The target is the lactose/cellobiose-specific IIB subunit of a bacterial phosphotransferase system.

Target sequence: MKKILVACGTGMATSTMISEKIKGILEEKGIDCVINQCILSEIASNASNVDLIVTSMRVDEEYNAPVLLGTAFLTGINEEEATEKLLEILS

Starting minibinder: SYEEILREIYEIFEDLWMIIAFLAKRPKNKRSKEELKNLAKEIKDVYNYLVDIIKKGDLSEEEKRKLIKLVKEEADDAIEIIELIIKRN

The two are predicted to dock like this:
Amino acid sequence: MKKILVACGTGMATSTMISEKIKGILEEKGIDCVINQCILSEIASNASNVDLIVTSMRVDEEYNAPVLLGTAFLTGINEEEATEKLLEILS
Amino acid sequence: SYEEILREIYEIFEDLWMIIAFLAKRPKNKRSKEELKNLAKEIKDVYNYLVDIIKKGDLSEEEKRKLIKLVKEEADDAIEIIELIIKRN
């Protein structure tokens, strides 16, 4: 069971779209996951026990888990590269 | 405050990324290409607006540099992705 935190600016629309895309990818690969969402300012308080943090925008801080920029899952542009990184981190 | 300005930056770019994602999924045609070109111009205006807000903010010079760098990087990323979407047509 992989635990993923998806963080977005102030609305939850982008994090929901990113979460749905990641869930679909991991289901196709047979990887069980739990996805939680928060706003970018709340990452530190929500990241204590997660395997991956996915953000809707660049962040300049380090956390207790790897950070992956998730804009490719939102736009579809460069999605293959982002998927490779996603699976590499979760392997 | 630093946090208020950072929140505004995140809100504005989140809205821009939603528009980019919407346009990336539309059928390719002349109108979609024109809409993407107009969005790239709007992002330049957004960059200038946010830089002005940051410079006028009650912030340290280090805080100003950090926020301007963030805005520049997000604007550059957004414009680059828009250009890739246009080129795909």

All structures and binding changes here are computational predictions rather than experimental observations.

## Candidate 1

Binder Glu14 packs against target Cys8, Gly9 and Thr14, hydrogen-bonding to Thr14 and the Gly9 and Thr10 backbone. Binder Asn89 has no steady contact. What do Glu14Asp and Asn89Gln do?

Prediction: Computed binding goes down sharply, and no reliable complex emerges. The shorter acid may reach this loop less easily in this parent.

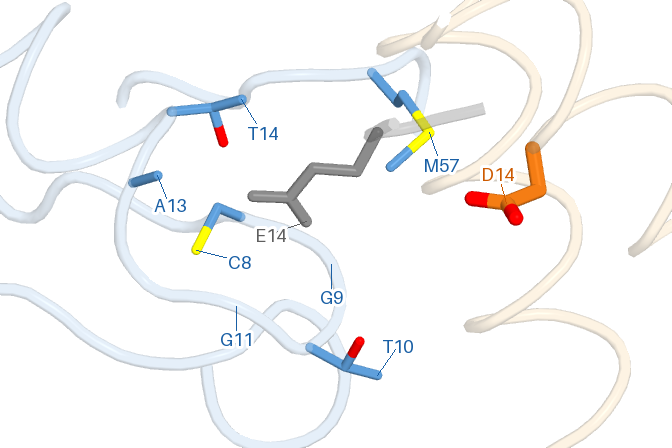
Glu14Asp, overlaid on the parent's pose, shows the old side chain in gray, the new in orange, and target residues including Gly9, Thr10 and Thr14 in blue. Here and below, any dashes link polar atoms that lie close in one sampled model; the text follows the consensus of the predictions, so the two can differ.

## Candidate 2

Binder Glu3 has no lasting target contact, while Leu84 rests against target Ile77. How do Glu3Phe and Leu84Lys fare?

Prediction: The pair ranks far lower, with an uncertain binding mode. An exposed aromatic ring or a charge beside target Ile77 could be responsible.

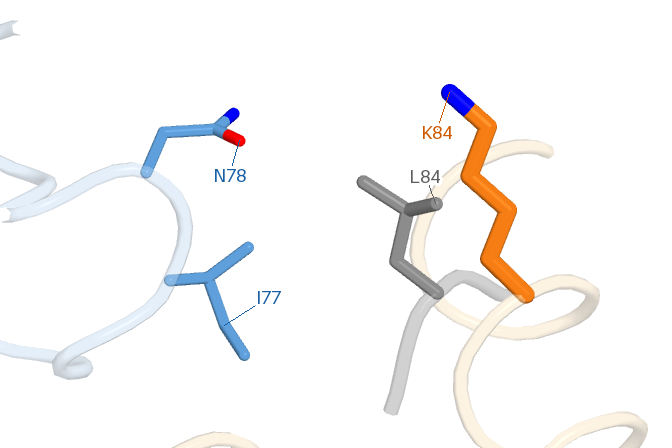
Leu84Lys is overlaid on the parent's pose near target Ile77 and Asn78.

## Candidate 3

Binder Glu14 holds the target's Gly9 loop, and Trp17 lies against target Thr71 and Thr75. What follows from Glu14Thr with Trp17Lys?

Prediction: The predicted effect is strongly negative, leaving no trustworthy pose. Losing both an acid and a broad ring probably weakens the first helix's grip.

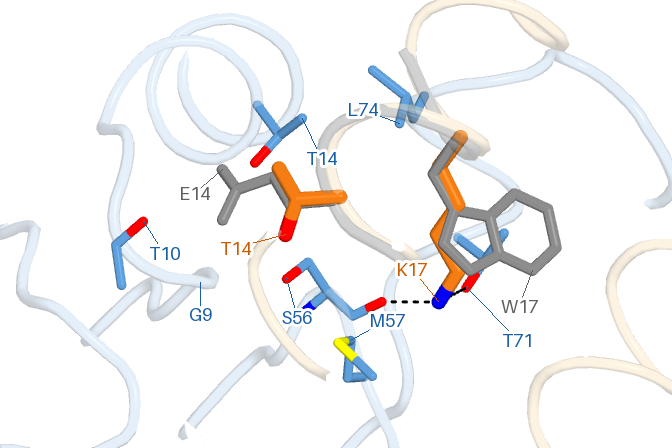
Glu14Thr and Trp17Lys appear with target Gly9, Thr14 and Thr71.

## Candidate 4

Binder Tyr10 covers target Leu40 and Met57, close to Glu14's hydrogen bonds. What about Tyr10Ala and Glu14Gln?

Prediction: These are expected to reduce affinity greatly, and the binder's placement becomes doubtful. Alanine offers little hydrophobic cover, and glutamine lacks the charge that may suit the loop's backbone NH groups.

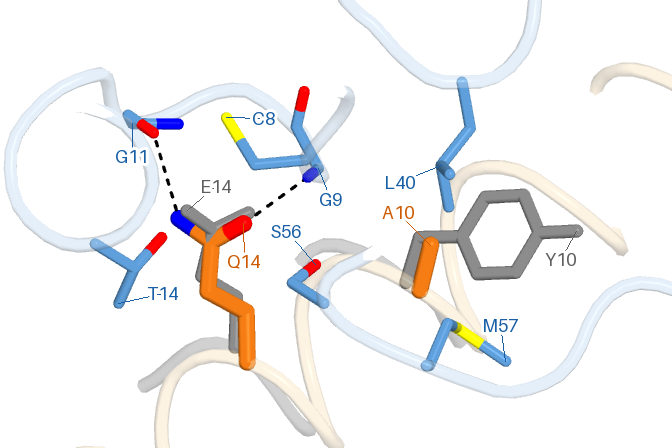
Tyr10Ala and Glu14Gln appear with target Gly9, Leu40 and Met57.

## Candidate 5

Binder Glu11 only grazes target Thr10, beside the loop-binding Glu14. What happens with Glu11Ser and Glu14Asp?

Prediction: Computed binding is essentially unchanged, so the parent stays. Ser11 packs and hydrogen-bonds with target Thr10, while Asp14 bonds to target Thr14, Ser56 and the Gly9 backbone. Aspartate can apparently fit, depending on its surroundings.

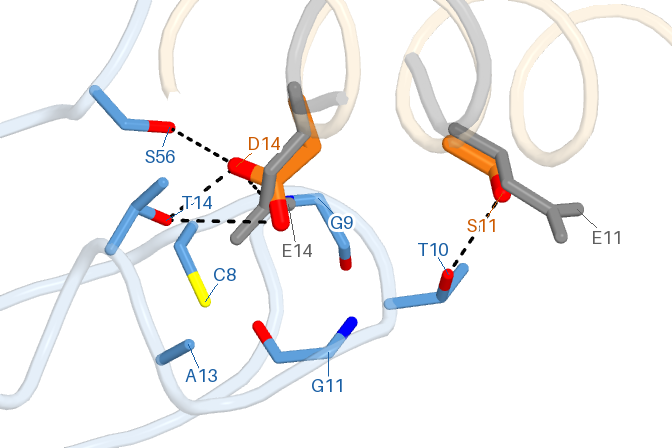
Glu11Ser and Glu14Asp appear with target Gly9, Thr10, Thr14 and Ser56.

## Candidate 6

Binder Ala21 sits against target Leu74, and Arg88 brushes target Ile77. How do Ala21His and Arg88His compare with the parent?

Prediction: They rank much lower, without a dependable pose. Histidine may be too bulky for the space alanine fills.

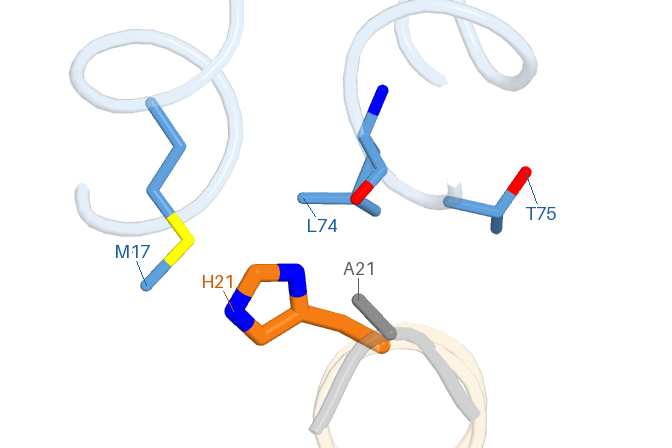
Ala21His appears with target Met17, Leu74 and Thr75.

## Candidate 7

Binder Leu70 skims target Arg58, which forms a salt bridge with binder Asp77. What do Leu70Phe and Asp77Asn bring?

Prediction: The pair is computed to be highly unfavorable, and docking is unresolved. Neutral asparagine cannot form the salt bridge, and the larger ring may also interfere.

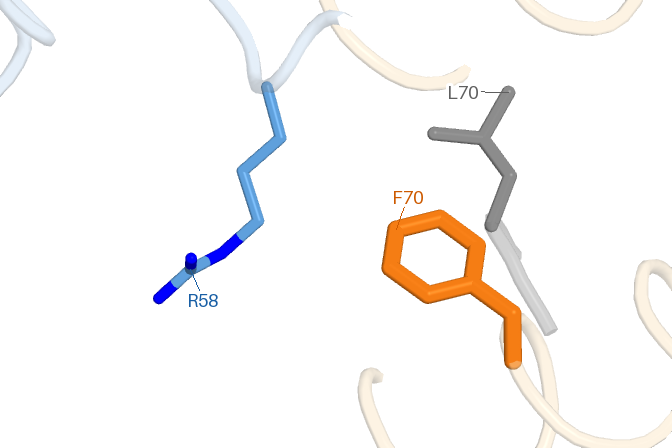
Leu70Phe is overlaid on the parent's pose beside target Arg58.

## Candidate 8

Binder Arg7 and Glu73 lightly touch target Thr10 and Arg58, respectively. What comes of Arg7Ile with Glu73Arg?

Prediction: Computed binding drops steeply, with no clear pose. Repulsion between the new arginine and target Arg58 is one plausible cause.

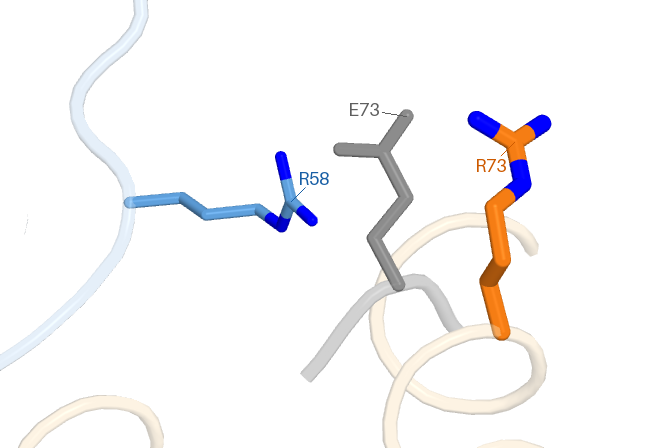
Glu73Arg is overlaid on the parent's pose beside target Arg58.

## Candidate 9

Binder Ile20 grazes target Thr75, and Lys25 hydrogen-bonds to the target's Leu74 backbone. How do Ile20Val and Lys25His fare?

Prediction: They are expected to enhance affinity, and this becomes the parent. Both positions keep their contacts. Elsewhere, binder Ala24 meets target Thr75, binder Glu73 packs against target Arg58, and binder Lys69 forms a salt bridge with target Asp60. The shorter side chains may let the helices settle closer.

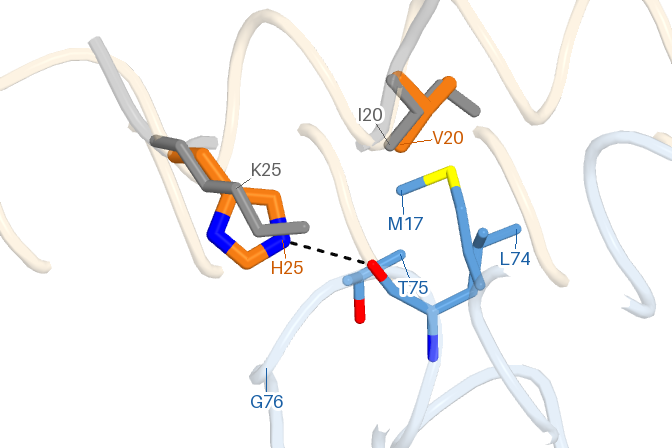
Ile20Val and Lys25His appear with target Leu74 and Thr75.

## Candidate 10

In this parent, binder Phe13 hardly contacts target Met57, and Leu84 leans on target Ile77. What do Phe13Ile and Leu84Lys do?

Prediction: The predicted effect is positive, and both carry forward. Ile13 packs against target Met57. Lys84 retains target Ile77 and hydrogen-bonds to target Asn78, suggesting that its hydrocarbon stem and polar tip each find a partner. Candidate 2's result therefore need not reflect lysine itself.

Binder Leu70 and Glu74 gain packing against target Arg58. Binder Glu14 trades backbone bonds to target Thr10 and Gly11 for a bond to Ser56, and binder Lys69 loses its salt bridge.

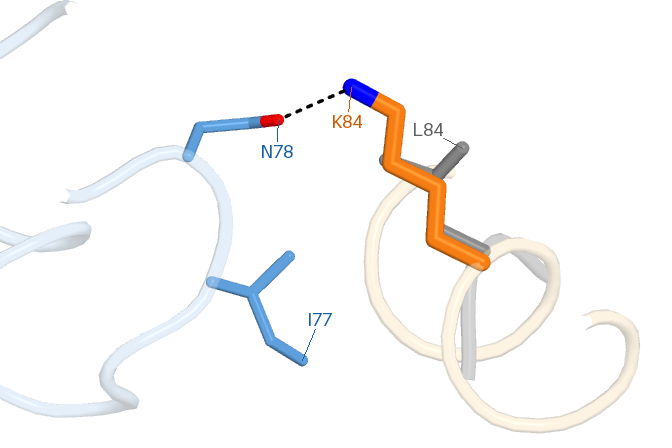
Leu84Lys appears with target Ile77 and Asn78.

## Candidate 11

Binder Trp17 spans target Thr71 and Thr75, with Val20 just brushing the latter. What about Trp17Tyr and Val20Leu?

Prediction: The candidate ranks far lower. Tyr17 keeps only target Thr71, Leu20 makes no steady contact, and binder Glu14 loses its bond to target Ser56. The smaller ring probably covers this patch less well.

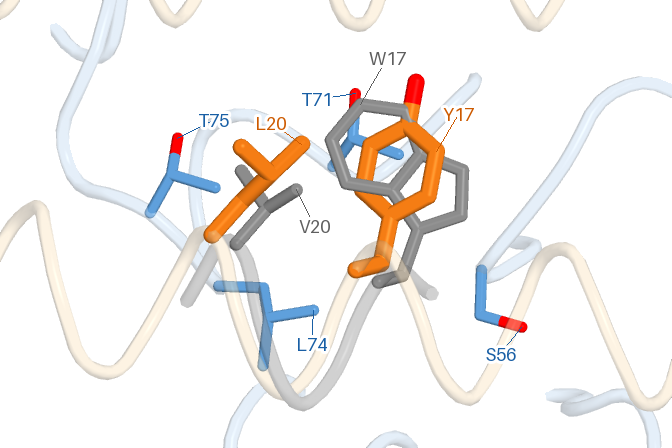
Trp17Tyr and Val20Leu appear with target Thr71 and Thr75.

## Candidate 12

Binder Glu14 now bonds to target Thr14, Ser56 and the Gly9 backbone, while Asn89 remains unengaged. What do Glu14Asp and Asn89Gln do in this parent?

Prediction: Computed binding goes up, giving a new parent. Asp14 keeps those bonds, adds the target's Thr10 backbone, and packs against target Gly9 and Met57. Gln89 has no steady contact. The same pair ranked far lower in Candidate 1, so the intervening substitutions may have positioned the helix to suit a shorter acid.

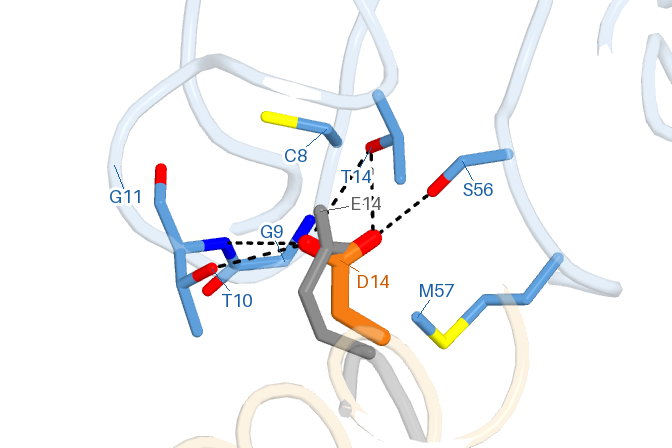
Glu14Asp appears with target Gly9, Thr10, Thr14, Ser56 and Met57.

## Candidate 13

Binder Ile13 contacts target Met57, and Lys84 engages target Ile77 and Asn78. How do Ile13Met and Lys84Met fare?

Prediction: The pair is computed to be unfavorable. Both methionines keep the packing, but the bond to target Asn78 disappears, as does binder Asp14's to the target's Thr10 backbone. These polar losses may explain the decline.

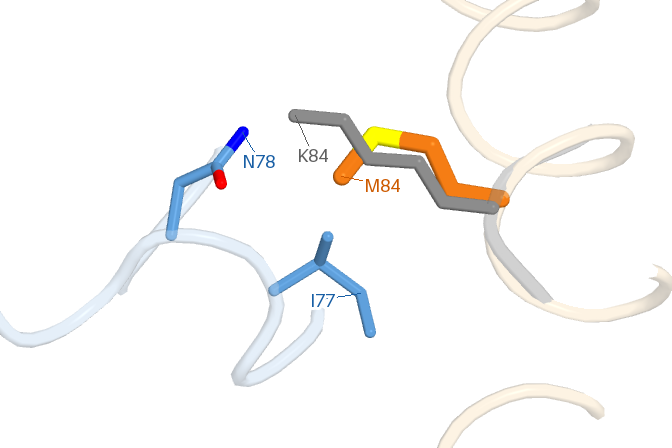
Lys84Met appears with target Ile77 and Asn78.

## Candidate 14

Neither Leu39, in the binder's middle helix, nor its Lys87 steadily touches the target. What follows from Leu39Ala and Lys87Ala?

Prediction: The predicted effect is neutral, and the parent is retained. Neither alanine engages the target, which probably explains the indifference, although binder Asp14 and Ala21 gain packing against target Cys8 and Thr75, respectively.

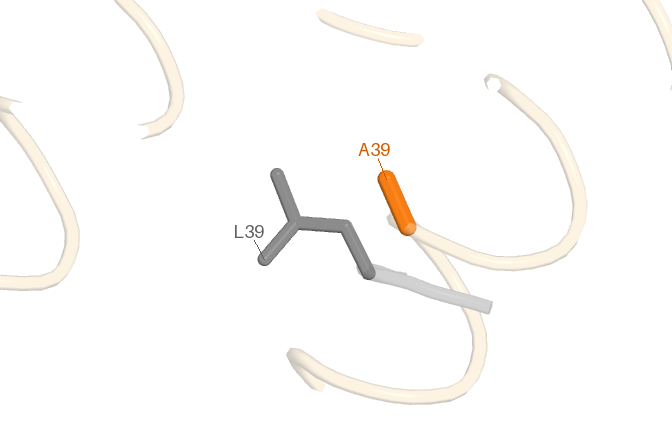
Leu39Ala appears with no target residue close enough to draw.

## Candidate 15

Binder His25 bonds to the target's Leu74 backbone, and Leu70 packs against target Arg58. What happens with His25Lys and Leu70Phe?

Prediction: Computed binding falls heavily, and no convincing pose remains. The starting design accommodated Lys25, whereas Phe70 also featured in Candidate 7, so crowding at position 70 is suspected but unproven.

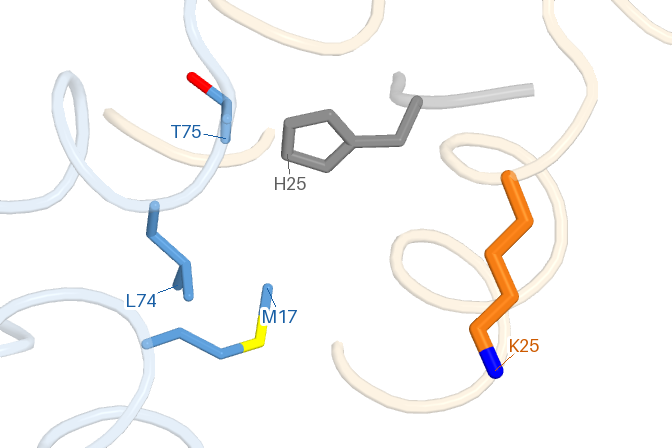
His25Lys is overlaid on the parent's pose near target Leu74 and Thr75.

## Candidate 16

Binder Met18 nestles against target Ala13, Thr14 and Met17, while Arg88 grazes target Ile77. What do Met18Tyr and Arg88Phe bring?

Prediction: They are expected to reduce affinity. Tyr18 keeps methionine's partners, and Phe88 makes no steady contact. Binder Asp14 gains packing against target Cys8 but loses its bond to the Thr10 backbone, perhaps because the rigid tyrosine shifts the helix.

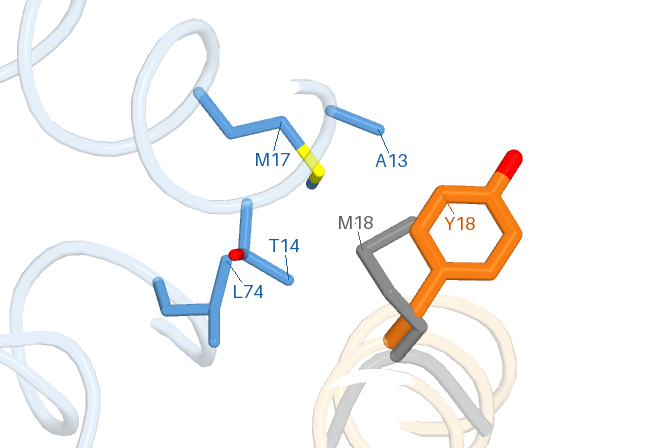
Met18Tyr appears with target Ala13, Thr14 and Met17.

## The design and its target

Candidate 12 is the best overall, ranking far higher than the start with a confidently modelled interface. It carries Phe13Ile, Glu14Asp, Ile20Val, Lys25His, Leu84Lys and Asn89Gln.

Final sequence: SYEEILREIYEIIDDLWMIVAFLAHRPKNKRSKEELKNLAKEIKDVYNYLVDIIKKGDLSEEEKRKLIKLVKEEADDAIEIIEKIIKRQ

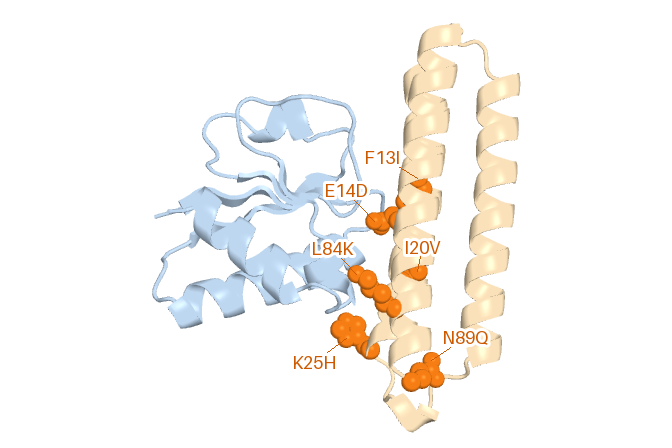
The final complex shows the target in pale blue, the binder in pale orange and the substituted side chains as orange spheres.

On the binder's first helix, the predictions favor an acid at position 14 for the target's Gly9 loop, Thr14 and Ser56, with aspartate preferred only in the later parent. Around it they favor hydrophobic cover: Tyr10 and Ile13 on target Met57, broad Trp17 across target Thr71 and Thr75, and flexible Met18 against target Met17. Small Ala21 and hydrogen-bonding His25 suit target Leu74.

On the third helix, they favor Leu70 and the acids Glu73, Glu74 and Asp77 around target Arg58. Binder Ile81 and Ile85 pack against target Ile77, as does Lys84, whose polar tip reaches target Asn78.

Because substitutions came in pairs, individual blame remains tentative. The predictions nevertheless discourage neutralizing binder position 14 or 77, shrinking 10 or 17, placing rings at 18, 21 or 70, and bringing positive charge near target Arg58.